Designing a minibinder against alginate biosynthesis protein AlgF

How can a small helical protein hold on to a surface made mostly of loops? This site on the alginate biosynthesis protein AlgF, from Pseudomonadota, mixes charged side chains, backbone polar groups and hydrophobic patches. Covering nonpolar surface is generally favorable, but a polar group taken out of water needs a new partner.

The target sequence: MMSRLALIGAACLWGASSAWAADIPLYPTGPSEDSAFLRFFNAGSGVLELKAQGSGASLSVSEQARASDFLSVPAGKPVKGSLKQGGHEQALDVSVEPGEFATVFGLPDAPQGLRLVTLREQPDDFNALKASLAFYSLDASCADAGVQVAGRAVDIFKGVADGSLQRRSINPLKLAVQLRCAGASVGAPLELGELAAGQRYSLFLVPSAQGPKLFWAQDTLSN

The starting binder, 64 residues long: MLTLPEQVEKEFYPHMTENTRKLFKRLLKQIRANGETREEQIAMFEYFFKLYGFLPAFRAWIAQ

Co-folded model of the target and the binder:
Amino acid sequence: MMSRLALIGAACLWGASSAWAADIPLYPTGPSEDSAFLRFFNAGSGVLELKAQGSGASLSVSEQARASDFLSVPAGKPVKGSLKQGGHEQALDVSVEPGEFATVFGLPDAPQGLRLVTLREQPDDFNALKASLAFYSLDASCADAGVQVAGRAVDIFKGVADGSLQRRSINPLKLAVQLRCAGASVGAPLELGELAAGQRYSLFLVPSAQGPKLFWAQDTLSN
Amino acid sequence: MLTLPEQVEKEFYPHMTENTRKLFKRLLKQIRANGETREEQIAMFEYFFKLYGFLPAFRAWIAQ
């Protein structure tokens, strides 16, 4: 009784989010199929526009909300299309493995104006009693990239290689952070507000015309 | 009498993909280390099921 009703209940609620699944040609995931997740980050100027091949699906990622939700995509199958920003266009061809969370960054890049980089993680920490914070390092000019608690010499992330990410659990708290490059503070402290237990957050270090910039977002799933 | 994590495993594990099962075993280890109360264990299960499916089914099942 419980297992059959539970499966029907899961299918019904999975169907309750079907407006999203139906609007996206991407394969909806069910309990018997692997989940894979893809989000886009706009590190540049102007709107980053995604057009998915084959589906007609599109997504616009503004400067005011630089990180999209993580979208459910078919595990192990290519997601193809294009990303366009400021008159520059790059082909998208990315596959996301089972259980994997991938972020495609649209970075500013002279002279092309738009460069795509994909960073990936497989979640391995499910401690819902803590907040989860990631740091995505994508500015090579920030040597020995790191993040400290603002106003204190307490490292949260230290020596994170360009083109990589780290994630850690922290106690829920109100948090402000300070970007560090080559042992020096860069830019102003970044206020994250109250980080809650069971929630996931991301810091994004990206290049800009004004030097290394740090952004943040709460990780959200498109259901 | 089965513990909550044992009951959840018995109910949901047979329906998971192989990859989700590997991740679920990691979750169970973390619940043993960190989930001291039933409420904490439920929160950790809900966190996992939100990511990898089964959340509505789990909520319905736990409410019985």

All structures and binding outcomes here come from computation, not from measurement. Each step mutates the binder and compares the result with the parent, the best design up to that point.

What happens with Pro56→Met, in helix 4, where the proline has no lasting contact with the target? Predicted binding is greatly reduced, and the parent stays. Methionine finds no steady partner either, but the binder shifts, and its Leu23 and Tyr47 leave target Phe126 and Ala128, respectively. The proline may help set the local backbone shape, which would make the effect indirect.

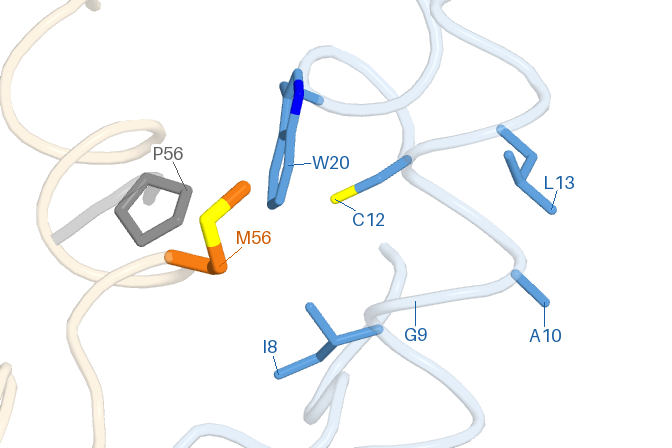
Pro56→Met, with the old side chain in gray, the new in orange, and target residues including Ile8, Cys12, Leu13 and Trp20 in blue. In every panel, a dashed line is a polar contact in that particular model; a bond that most other predictions lack is treated as absent in the text.

Binder Ala43, in helix 3, only grazes target Ala128. How does Ala43→Phe fare? It comes out ahead in the prediction and becomes the parent. The ring lies against target Ala128, Ala197 and Gly198, probably filling space that these small residues leave open. The gain comes even though binder Tyr47 loses its hydrogen bond to target Arg200.

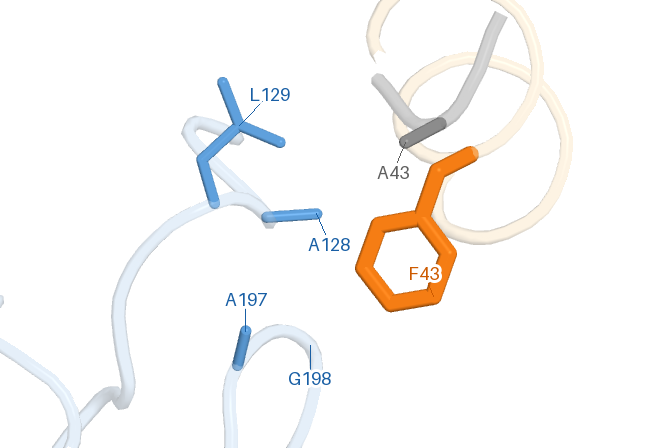
Ala43→Phe beside target Ala128, Leu129, Ala197 and Gly198.

Further along helix 3, Lys50 brushes target Leu221. What does Lys50→Leu do? Computed binding goes down sharply, so lysine stays. The leucine does rest against Leu221, but binder Leu23 and Arg26 both lose contact with target Phe126. A local hydrophobic match apparently cannot make up for packing lost elsewhere.

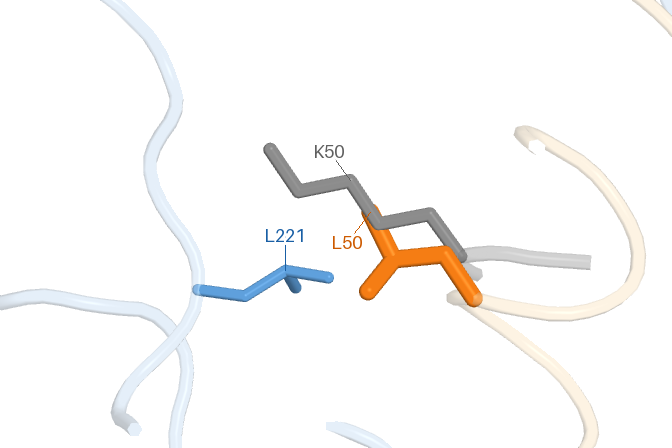
Lys50→Leu with target Leu221.

What follows from Leu27→Pro in helix 2, where the leucine sits against target Phe126? The variant is expected to be a much weaker binder and is dropped. Proline still touches the ring, but the binder moves, and its Leu23 trades Phe126 for target Gln122. Lacking a backbone NH, proline probably distorts the helix that presents these side chains.

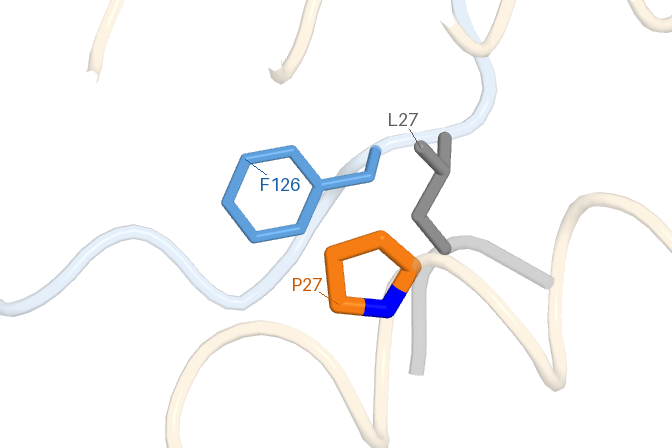
Leu27→Pro with target Phe126.

Gln30, also in helix 2, hydrogen-bonds to target Asp125 and to the backbone of Phe126 and Asn127 in the same loop. How does Gln30→Leu compare with the parent? It falls far behind in the prediction. Leucine retains only contact with Asp125, and the binder settles differently. Although similar in size to glutamine, it cannot form the amide's hydrogen bonds, which likely anchor this helix to the loop.

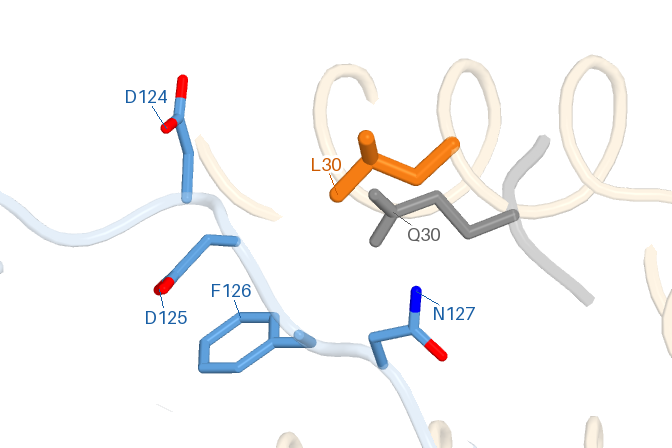
Gln30→Leu beside target Asp124, Asp125, Phe126 and Asn127.

Phe48, in helix 3, meets target Phe126. What is the effect of Phe48→Ile? By the model, the variant is far less likely to bind, and phenylalanine stays. No reliable bound arrangement emerges, so new contacts cannot be assigned. The smaller, nonaromatic side chain may fail to reach the target ring or to support the binder's own core.

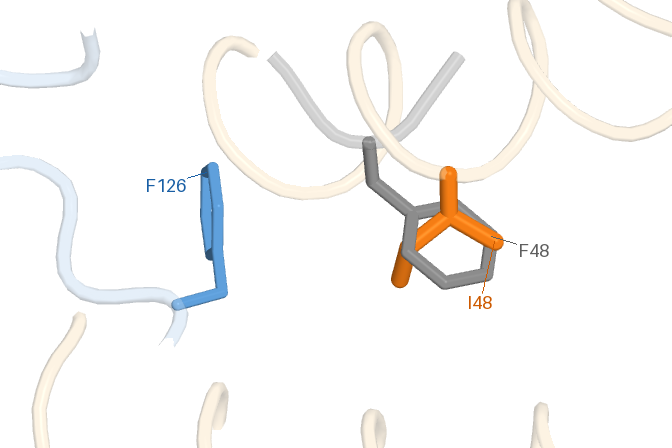
Phe48→Ile with target Phe126.

Gly35 lies in the loop between binder helices 2 and 3, just within reach of target Leu129. What comes of Gly35→Trp? Predicted binding drops steeply, and the mutation is discarded. The model cannot place this binder with confidence. The turn may need backbone angles that favor glycine, or it may lack room for an indole ring.

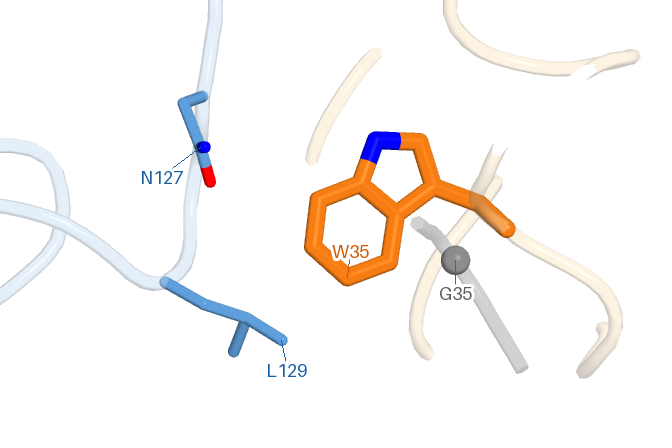
Gly35→Trp near target Asn127 and Leu129.

How does Phe48→Leu fare, again replacing the helix 3 ring that meets target Phe126? It is expected to bind much more weakly than the parent and has no dependable bound position. Since leucine suits helices well, isoleucine's branching near the backbone cannot explain both results. The likelier shared cause is loss of the ring's size and flat shape, and Phe48 is retained.

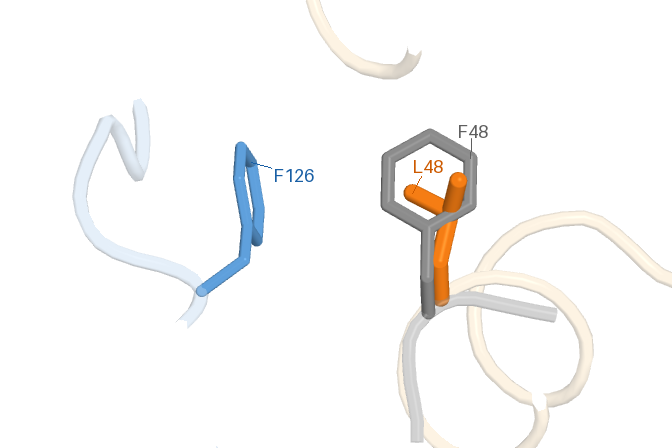
Phe48→Leu, with the variant laid onto the parent's pose beside target Phe126.

Glu40, in helix 3, leans on target Leu129. What does removing its charge with Glu40→Gln do? Predicted binding is essentially unchanged, and the parent is kept. Glutamine makes the same contact, though binder Phe54 loses touch with target Pro31. The contact with Leu129 probably relies on the carbon chain that glutamate and glutamine share.

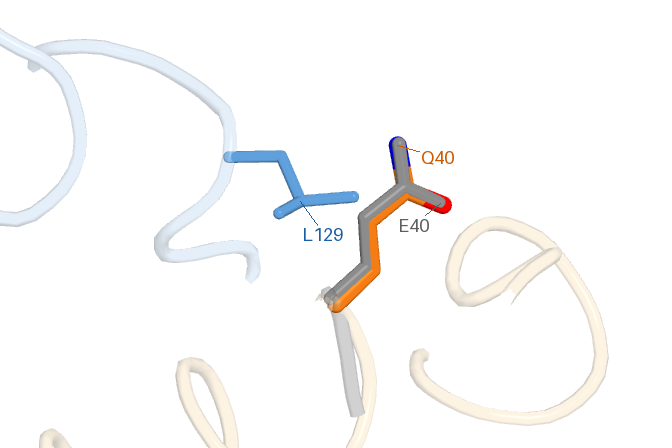
Glu40→Gln with target Leu129.

In helix 2, Asn19 touches target Pro98 and hydrogen-bonds to its backbone. Where does Asn19→Gly leave the design? Computed binding goes down, so asparagine remains. The glycine backbone forms a hydrogen bond to target Asp34, but the hold on Pro98 is gone. That loss, perhaps along with glycine's tendency to loosen a helix, could explain the decline.

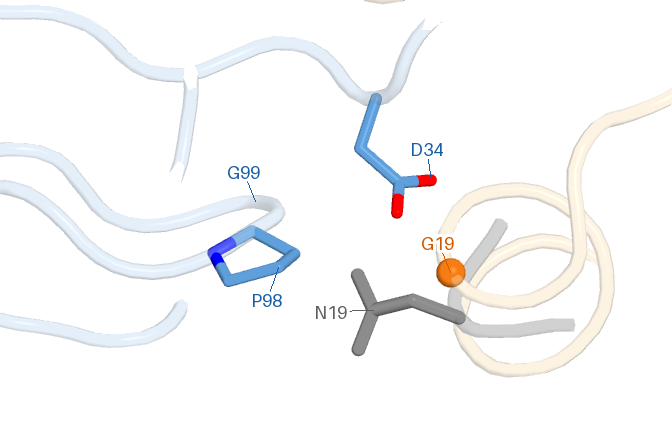
Asn19→Gly near target Asp34, Pro98 and Gly99.

Thr17, in the loop before binder helix 2, contacts target Glu33 and Asp34 and hydrogen-bonds to the latter. What happens with Thr17→Val? The model finds binding much less likely, and threonine stays. No trustworthy placement is found for the variant. Valine has nearly the same shape, which points to the hydroxyl as the missing feature, whether as a partner for Asp34 or as a cap for the helix.

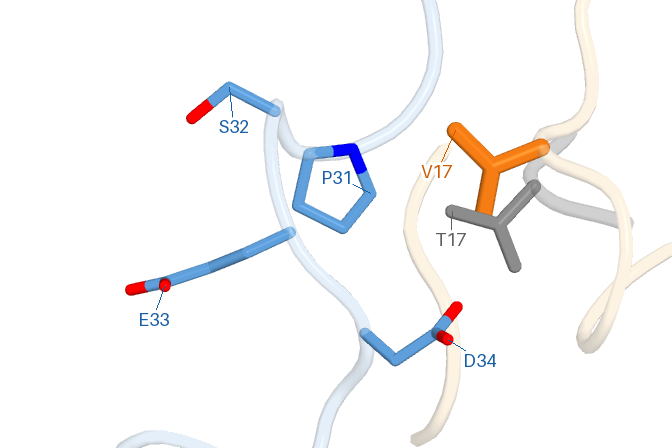
Thr17→Val beside target Pro31, Ser32, Glu33 and Asp34.

What about Glu11→Gln in helix 1, where the glutamate skims target Leu26 and Pro28? The prediction is about level with the parent, which is retained. Glutamine has no persistent target contact, and binder His15 parts from Pro28. This edge of the interface seems to depend little on the charge.

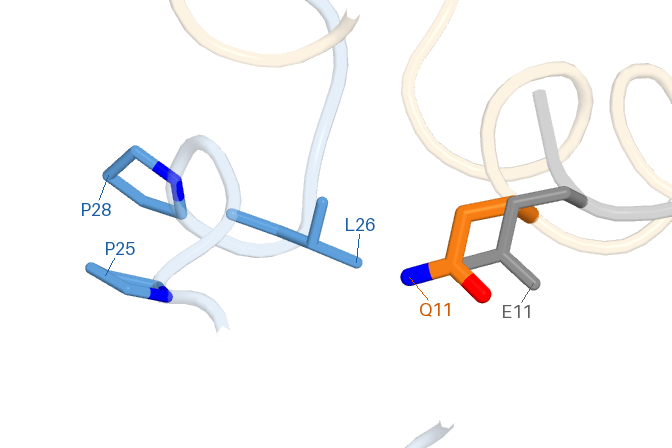
Glu11→Gln near target Pro25, Leu26 and Pro28.

Leu51, in helix 3, makes glancing contact with target Ser35, Phe37, Phe101 and Leu221. What does Leu51→Tyr do? Predicted binding is improved, and this variant, which also carries Phe43, becomes the parent. Tyrosine fits against target Phe37, Phe101, Arg200 and Leu221, while its backbone hydrogen-bonds to target Ser35. The longer aromatic side chain probably covers a surface that leucine could scarcely reach.

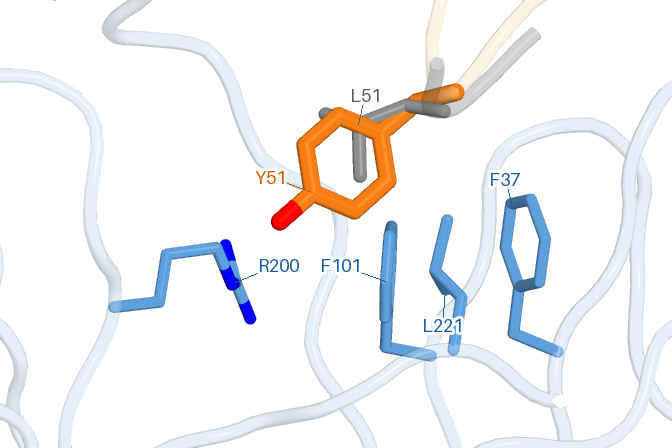
Leu51→Tyr among target Phe37, Phe101, Arg200 and Leu221.

Phe12, in helix 1, has no regular partner on the target. How does adding a hydroxyl through Phe12→Tyr turn out? Computed binding hardly moves, so the mutation is not carried forward. The new side chain just reaches target Tyr27, apparently too lightly to matter.

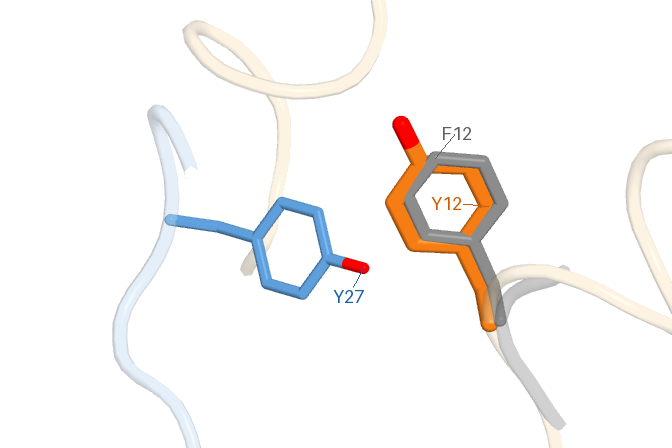
Phe12→Tyr with target Tyr27.

Met44, in helix 3, lies against target Asn127 and Leu129. What is the result of Met44→Gln? The variant comes out far behind in the prediction and is set aside. Glutamine touches target Asn127 and Ala128 and even hydrogen-bonds to the Ala128 backbone. However, it leaves Leu129, while binder Gln30 loses target Asp125 and binder Asn34 loses Asn127. The new bond probably does not repay the cost of burying an amide and disturbing its neighbors.

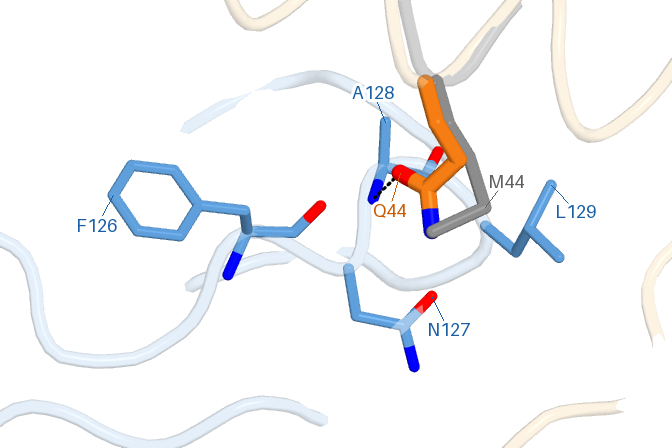
Met44→Gln beside target Phe126, Asn127, Ala128 and Leu129.

Arg26, in helix 2, contacts target Asp124 and Phe126 and hydrogen-bonds to the Asp124 backbone. How does Arg26→Lys compare? Predicted binding is about the same, and the parent stands. Lysine keeps the packing without that hydrogen bond, while binder Asn19 gains one to the backbone of target Pro98. A long, positively charged side chain may be enough here.

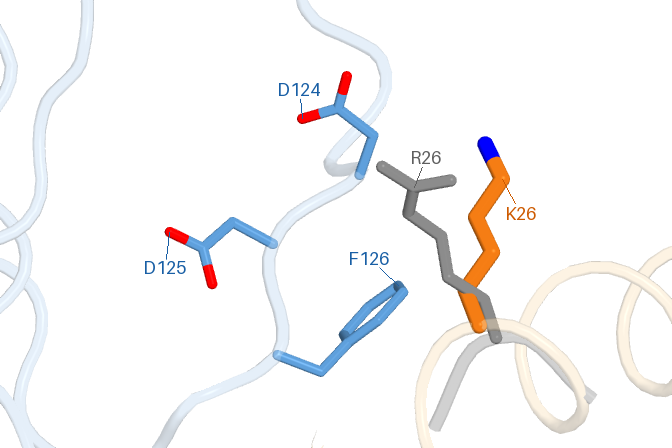
Arg26→Lys beside target Asp124, Asp125 and Phe126.

Trp61, in helix 4, has only marginal contact with target Leu26. What follows from Trp61→Leu? The variant is expected to bind about as well as the parent and does not replace it. Leucine makes no steady target contact, and binder Gln30 switches its hydrogen bond from the side chain of target Asp125 to its backbone. The indole appears to add little to the interface.

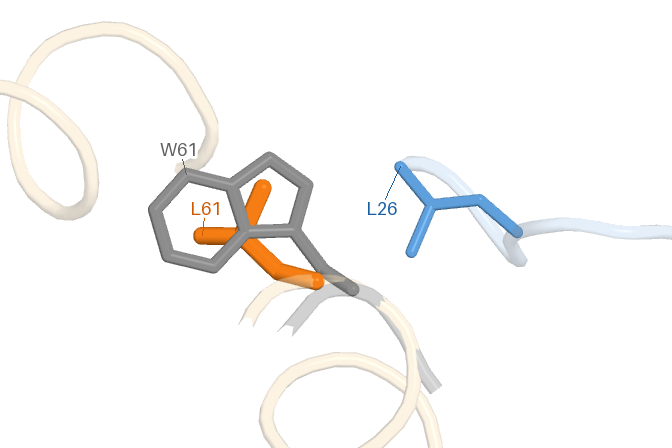
Trp61→Leu, with the parent laid onto the variant's pose near target Leu26.

The best design overall carries Ala43→Phe + Leu51→Tyr. Its predicted binding is greatly improved over the start, and its interface is modelled with confidence.

Its sequence: MLTLPEQVEKEFYPHMTENTRKLFKRLLKQIRANGETREEQIFMFEYFFKYYGFLPAFRAWIAQ

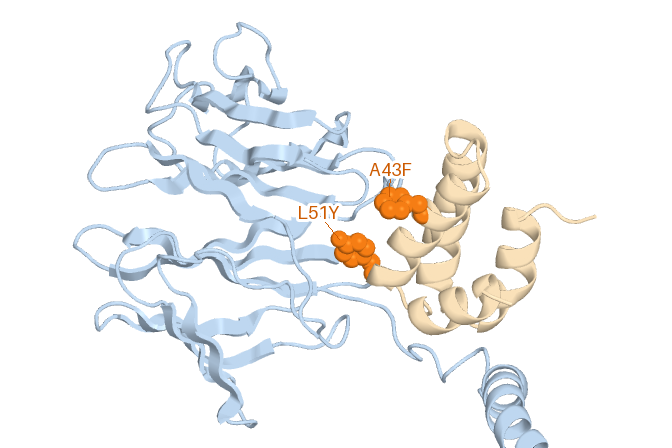
The whole final complex, with the target in pale blue, the binder in pale orange, and the side chains from Ala43→Phe + Leu51→Tyr as orange spheres.

What, then, does this target want from a binder? The predictions favor enclosing target Phe126 with side chains from helices 2 and 3, including Leu23, Leu27, Tyr47 and Phe48, with phenylalanine much preferred to leucine or isoleucine at 48. They also favor aromatic rings on helix 3 where smaller residues hardly reach the target: Phe43 against target Ala128, Ala197 and Gly198, and Tyr51 against target Phe37, Phe101, Arg200 and Leu221. At binder position 44, beside target Leu129, nonpolar methionine is preferred to glutamine.

Around that packing, the predictions favor hydrogen-bonding side chains facing the target's loops: the binder's Thr17 hydroxyl at target Asp34, its Asn19 amide near target Asp34 and Pro98, and its Gln30 amide along target Asp125 to Asn127. Binder positions 11, 12, 26, 40 and 61 tolerate the replacements tried, without a predicted gain.

The changes to avoid, by the model, are stripping those polar groups, putting proline inside helix 2, and placing bulkier residues at binder Gly35 or Pro56, which may shape the fold despite having little or no target contact. Binder Lys50 is also preferred to leucine, which shows that a new contact has to be weighed against what the rest of the interface gives up.